A nanobody against the VRR-NUC domain-containing protein of Phascolarctobacterium faecium

A surface that mixes nonpolar side chains with charges of both signs sets a binder a double problem: it must cover the oily parts while compensating the polar groups it takes out of water. The site considered here, on the VRR-NUC domain-containing protein of Phascolarctobacterium faecium, is of this kind, with a largely nonpolar strand and helices bearing basic and acidic residues. Nothing here was measured, and all structures and outcomes are computed predictions.

The target sequence is: MERTEKDVERYLCKRVKELGGKAYKFVSPGNAGVPDRVIIIPVQTDLGIGLTYFAEVKKPGELPRPLQKVVMRQMAHKGANVFTVATYEDVDDACEDMKKDRRDIEVAVRYAEKRGVL

The starting nanobody is: QVQLVESGGGSVQAGGSLRLSCAASGSNISNAKMGWFRQAPGKEREGVAALRVLTDSTYYADSVKGRFTVSLDNAKNTVYLQMNSLKPEDTALYYCAAQRGFPGGELDPDDVDYWGQGTQVTVSA

This is the structural model for those sequences.
Amino acid sequence: MERTEKDVERYLCKRVKELGGKAYKFVSPGNAGVPDRVIIIPVQTDLGIGLTYFAEVKKPGELPRPLQKVVMRQMAHKGANVFTVATYEDVDDACEDMKKDRRDIEVAVRYAEKRGVL
Amino acid sequence: QVQLVESGGGSVQAGGSLRLSCAASGSNISNAKMGWFRQAPGKEREGVAALRVLTDSTYYADSVKGRFTVSLDNAKNTVYLQMNSLKPEDTALYYCAAQRGFPGGELDPDDVDYWGQGTQVTVSA
Repeated sequence: MERTEKDVERYLCKRVKELGGKAYKFVSPGNAGVPDRVIIIPVQTDLGIGLTYFAEVKKPGELPRPLQKVVMRQMAHKGANVFTVATYEDVDDACEDMKKDRRDIEVAVRYAEKRGVL
Repeated sequence: QVQLVESGGGSVQAGGSLRLSCAASGSNISNAKMGWFRQAPGKEREGVAALRVLTDSTYYADSVKGRFTVSLDNAKNTVYLQMNSLKPEDTALYYCAAQRGFPGGELDPDDVDYWGQGTQVTVSA
């Protein structure tokens, strides 16, 4: 059974929700080539911090189009976290990477709090 | 899981050119940052060039800017390092490297997830 772009997107939304986050549909009228989803992952600290990612979803075997790559590069240069997924494995890998980011930030904040700089 | 296989090393006279290849296999590399490190005898391993596969953003060490070009062939999952105007100080063991996650900028050797075996480049005067 071949997976569609919609199957991959649905799986991404499910796995992000399992992390305690949410993947919102991202639309920027007049700006072609923006990624399909903006993802918010909460970070458990007293600072009210969250991690934000932008995901381009493709069906298996497809790569982002040239315009999409240009837009994602511009977003990344401004500090956005961008990624692409085309398979359930890609989604699982991205979720593990987001979990690592969250863990790393939580550790860093706890260390800073113990040192009295936060 | 990604495997990296380098090729294209060898000996060349100063002023010459070589093209290194790094074929990636296994997992999808679309989100990876890929690049090259080198290590000369008695020196620390240093970053040479890198690119972010998703965005084609590139980085070069100051010592190689204008002489080396990193590029990607998506169809072959292969990263290349075109080395022009080679100098004896470019002599080193060159390693392909890949880092997963969401990094910007140059490759951090502490965050590299996959290393190649290395390929020797020797530049004679």

Numbering runs sequentially along each chain and follows no antibody scheme. In the binder's CDR1, N28 hydrogen bonds to target D90, and N31 lies against target F83 and T84. In CDR2, R52 bonds to the backbone of target V82, L54 and T55 meet target M72 and its neighbours, and D56 pairs with target K69. In CDR3, R100 and G101 engage target D97, while F102 sits between the strand and the acidic helix. This is the first working design.

Trial 1 makes the edit R100F, and the binder is predicted to bind far less strongly. The arginine forms a salt bridge with target D97 and a hydrogen bond to the backbone of target D93. Phenylalanine can do neither, which may be why the variant cannot be placed reliably on the target.

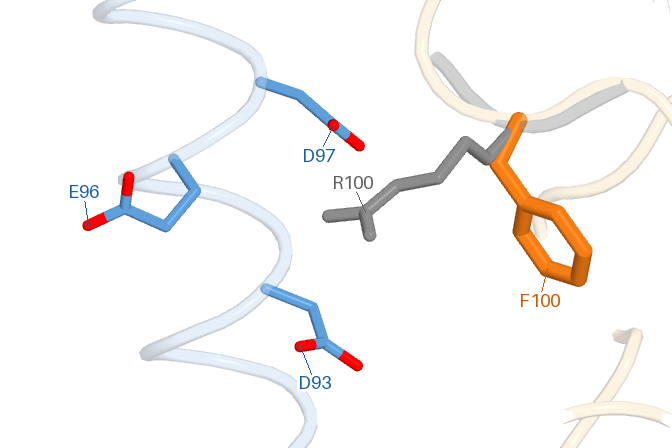
R100F overlaid on the earlier pose near target D93, E96 and D97, with the old side chain gray, the new one orange and target residues blue. In every panel, a dashed line is a polar contact in that particular model; only those that persist from model to model count as bonds in the text.

Carrying R52S in trial 2, the binder is greatly impaired in predicted binding. The long CDR2 arginine reaches the backbone of target V82. Serine can also donate a hydrogen bond but is probably too short to span the gap, and no dependable pose emerges.

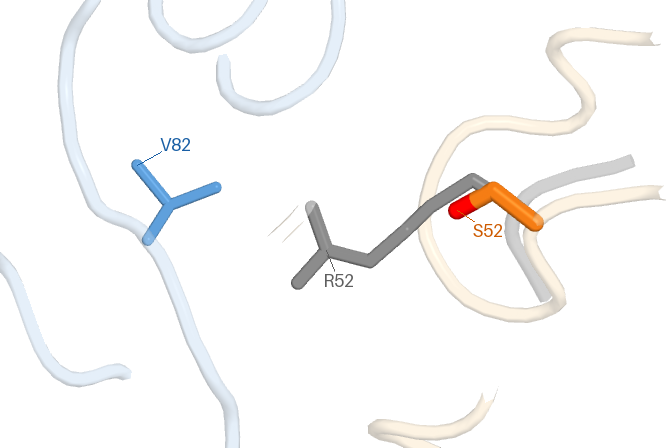
R52S beside target V82.

Trial 3 is F102W, and the computed verdict is a much weaker binder. The phenyl ring nestles among target Y53, N81, F83, D97, M98 and D101. A larger, partly polar indole may suit these surroundings less well, though its own contacts here are uncertain.

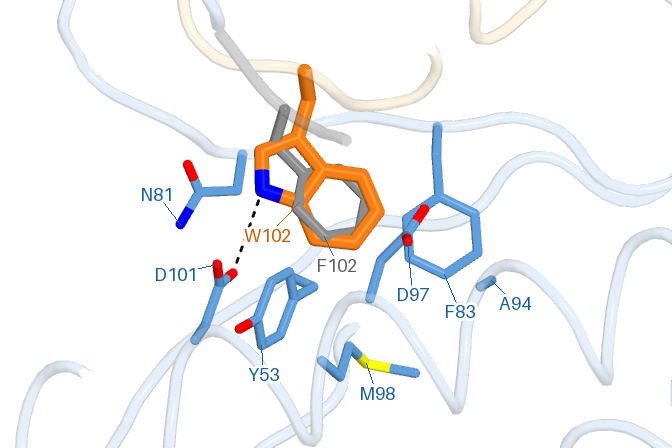
F102W among target Y53, N81, F83, D97, M98 and D101.

If the binder takes L54P and F102G, as in trial 4, it is expected to bind far less strongly. L54 covers target M72, V82, F83 and T84. Proline shortens that side chain and constrains the loop, while glycine removes the CDR3 ring altogether. Lost nonpolar burial is a likely cause, but the share of each edit is unknown.

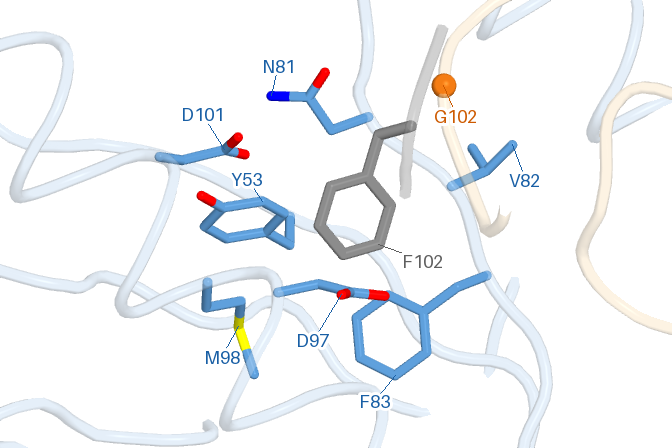
F102G overlaid on the earlier pose near target Y53, F83 and M98.

With R100Y in trial 5, modelled binding falls far below that of the working design. Tyrosine offers a hydroxyl, but no charge to replace the salt bridge with target D97. Since phenylalanine also fares badly, the acidic helix appears to favor a flexible cation here over an aromatic ring.

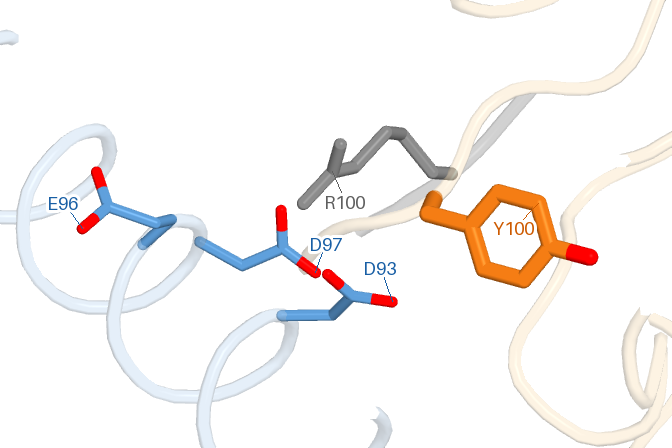
R100Y beside target D93, E96 and D97.

For trial 6, S30V with F102L, the prediction is an impaired binder. S30 in CDR1 only grazes target L63 and T84, whereas F102 is well enclosed. Leucine is nonpolar but lacks a flat face to set against target Y53 and F83. That may explain the decline, although the pose is unresolved and valine could contribute.

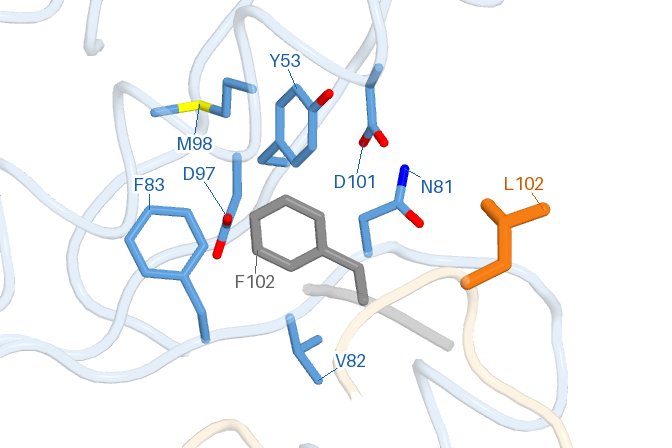
F102L overlaid on the earlier pose near target Y53, F83 and M98.

Edited by N28D in trial 7, the binder is predicted to hold the target much more weakly. The asparagine rests on target D90 and hydrogen bonds to it. Aspartate has nearly the same shape, but it gives up the amide donor and would bring two negative charges together.

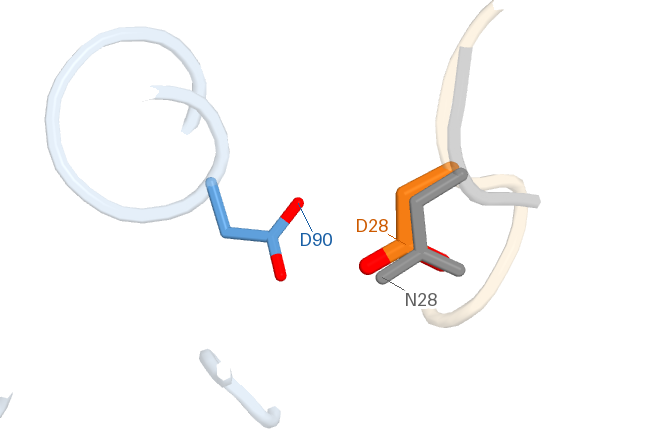
N28D overlaid on the earlier pose beside target D90.

Carrying D56E and S57N in trial 8, the binder is severely impaired in computed binding. D56 pairs with target K69, while S57 lies at the fringe of target R73 and H77. Both edits preserve charge and add bulk. Glutamate might misalign the salt bridge, but the known contacts do not explain so large a loss.

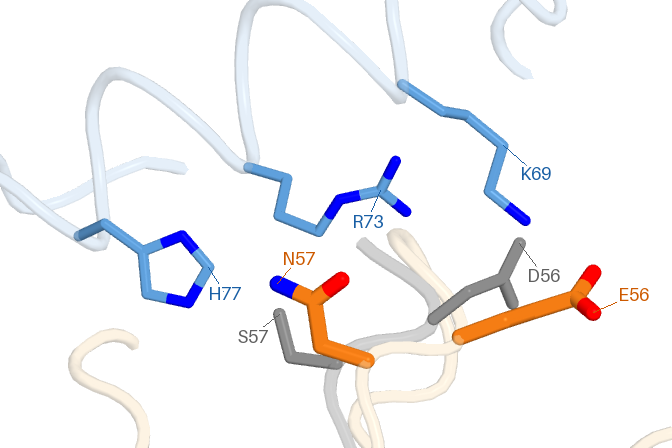
D56E and S57N overlaid on the earlier pose near target K69, R73 and H77.

Trial 9 combines R100T and G101W, and the predicted verdict is a far poorer binder. Both original residues engage target D97, one by charge and the other through its backbone. Threonine removes the charge, and tryptophan may crowd or reshape the loop. Either could account for the result.

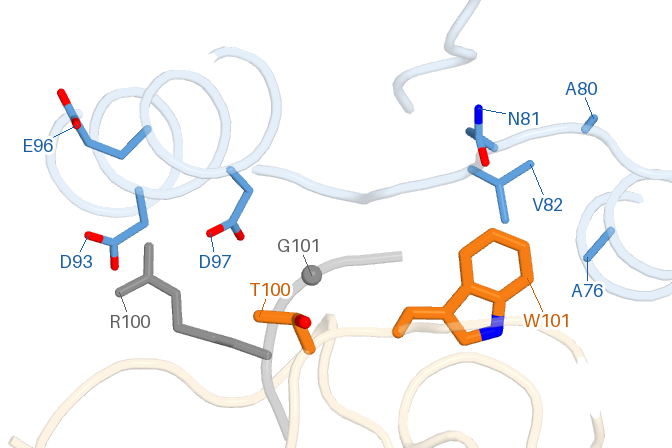
R100T and G101W overlaid on the earlier pose near target N81, V82, D93 and D97.

If the binder takes T55V and S57D, as in trial 10, it is expected to bind more strongly. Valine keeps threonine's packing against target M72 and R73, though the backbone hydrogen bond to that arginine disappears. Where serine hardly reached, aspartate forms a salt bridge with target R73 and both touches and hydrogen bonds to target H77. Matching this basic patch is the likelier source of the gain, although neither edit is tested alone. Both enter the working design.

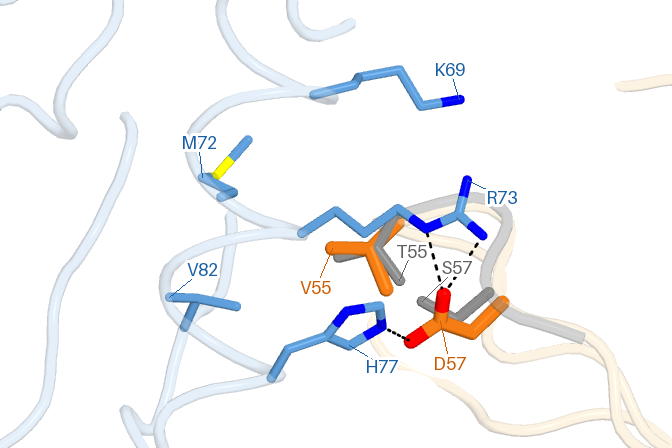
T55V and S57D beside target M72, R73 and H77.

With R52G and R100Q in trial 11, predicted binding drops far below that of the new working design. There, R100 bridges to both target D93 and D97, and R52 still bonds to the backbone of target V82. Neutral glutamine cannot form an ion pair and glycine has no side chain, so the result agrees with the earlier losses of each arginine.

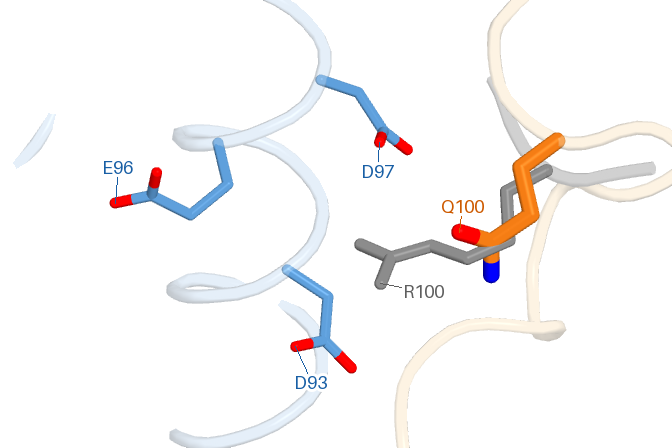
R100Q beside target D93, E96 and D97.

For trial 12, L54W with G101D, the computed result is a greatly impaired binder. Tryptophan may be too bulky for the place leucine fills by target M72 and F83. Aspartate would put a negative charge near target D97, to which the glycine backbone bonds. Without a trustworthy pose, both explanations remain tentative.

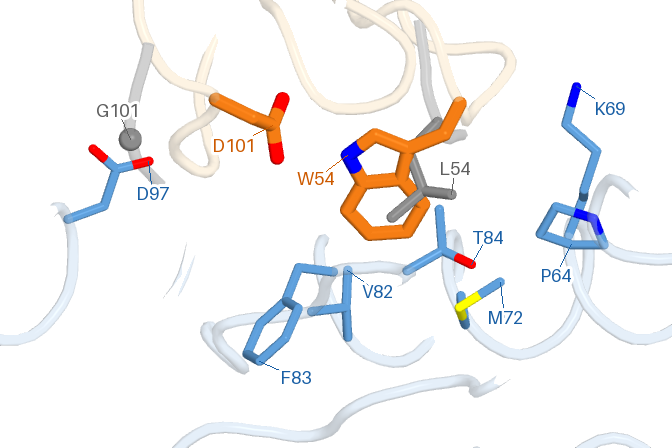
L54W and G101D overlaid on the earlier pose near target M72, F83 and D97.

Edited by P103R in trial 13, the binder is predicted to bind more strongly. Neither residue makes a lasting contact with the target from this CDR3 position, and the backbone bond from binder G101 to target D97 is lost, so the contacts do not explain the gain. A freer loop or general attraction to the acidic helix may help. The edit is kept.

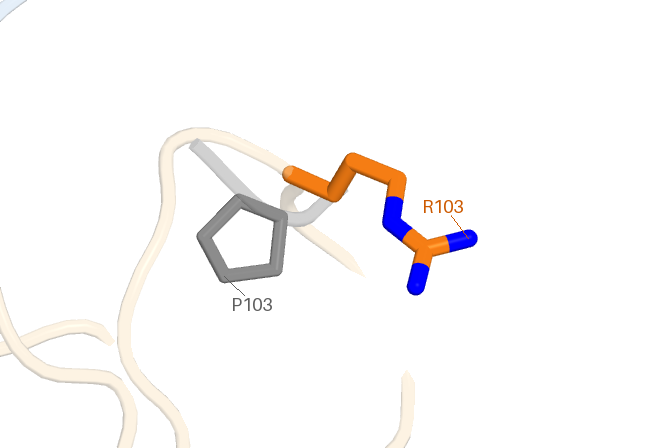
P103R, with no target residue near enough to be drawn.

Carrying N28G and N31Y in trial 14, the binder is heavily impaired in modelled binding. Glycine removes the amide that bonds to target D90. N31 lies on target F83 and T84 and bonds to the backbone of the latter, a close fit that the much larger tyrosine may be unable to copy. The two effects cannot be separated.

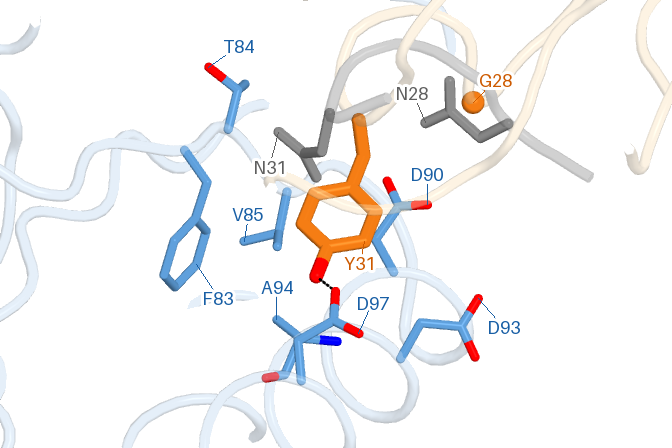
N28G and N31Y near target F83, T84 and D90.

Trial 15 pairs M34V with D111K, and the predicted verdict is an improved binder. Binder position 34 has no stable target contact before or after. In CDR3, lysine replaces an unengaged aspartate and forms a salt bridge with target D104. Binder R103 now bonds to target N81 and pairs with target D101, while binder R100 loses its bond to the backbone of target D93. The charge reversal plausibly settles the loop against the acidic helix, though valine may help indirectly. Both edits are carried forward.

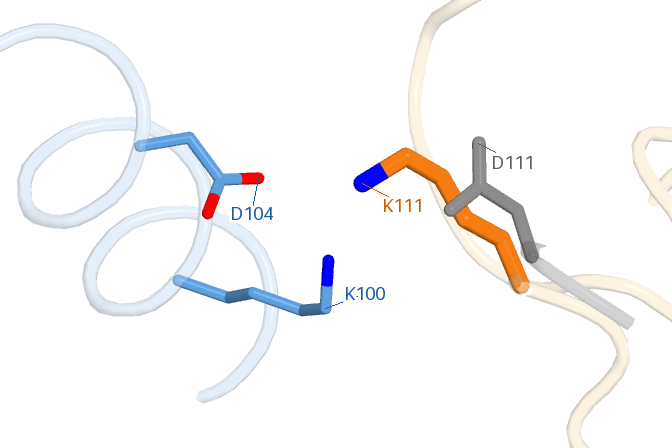
D111K beside target K100 and D104.

If the binder takes D56N and R103Q, as in trial 16, it is expected to bind less strongly. Asparagine gives up the salt bridge with target K69 and merely brushes target R73. Glutamine maintains neither of the arginine's links to target N81 and D101. Neutral amides seem poor substitutes for these charges, though either edit could dominate.

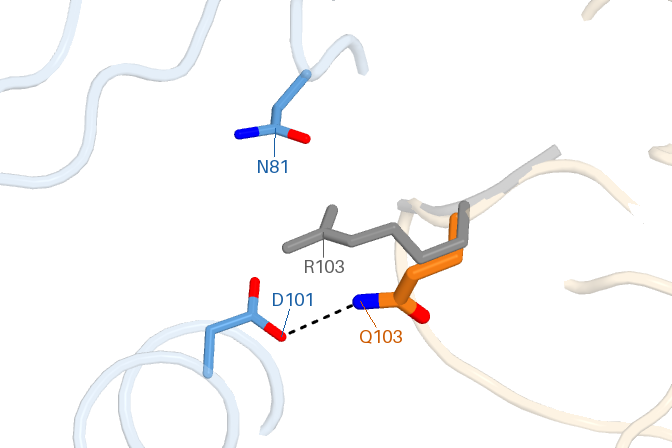
R103Q beside target N81 and D101.

Trial 17 repeats F102W on the current working design, and predicted binding is impaired. This time the indole is placed against the same target residues as the phenyl ring and adds a hydrogen bond to target D101. The contacts alone do not explain the decline, but strain or the cost of desolvation may outweigh the new bond.

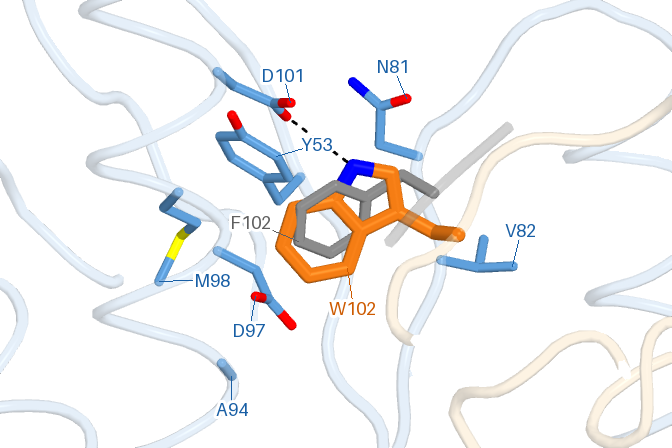
F102W among target Y53, N81, D97, M98 and D101.

The best design is that of trial 15, which carries M34V, T55V, S57D, P103R and D111K. It is predicted to bind far better than the starting nanobody, and its interface is modelled with confidence.

Its sequence is: QVQLVESGGGSVQAGGSLRLSCAASGSNISNAKVGWFRQAPGKEREGVAALRVLVDDTYYADSVKGRFTVSLDNAKNTVYLQMNSLKPEDTALYYCAAQRGFRGGELDPDKVDYWGQGTQVTVSA

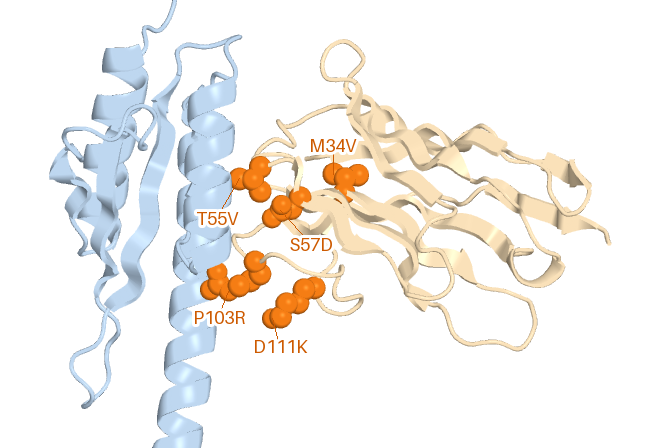
The final complex, with the target pale blue, the binder pale orange and the side chains changed from the start as orange spheres.

The predictions favor a nonpolar centre of closely matched size: binder F102 among target Y53, F83 and M98, and binder L54 and V55 against target M72. Around it they favor hydrogen bonding groups of suitable reach, with binder R52 and N31 meeting the backbone of the target strand, and binder N28 and S27 meeting target D90 and E89. At the edges they favor opposite charges. Binder D56 and D57 face target K69, R73 and H77, while binder R100, R103 and K111 follow the acidic helix along target D97, D101 and D104.

The changes to avoid, by the same predictions, are an aromatic ring in place of binder R100, a short side chain in place of R52, an acid in place of N28 and tryptophan in place of F102. Paired edits also argue, less directly, against shrinking binder F102, adding bulk at N31, L54 or G101, and neutralizing D56 and R103.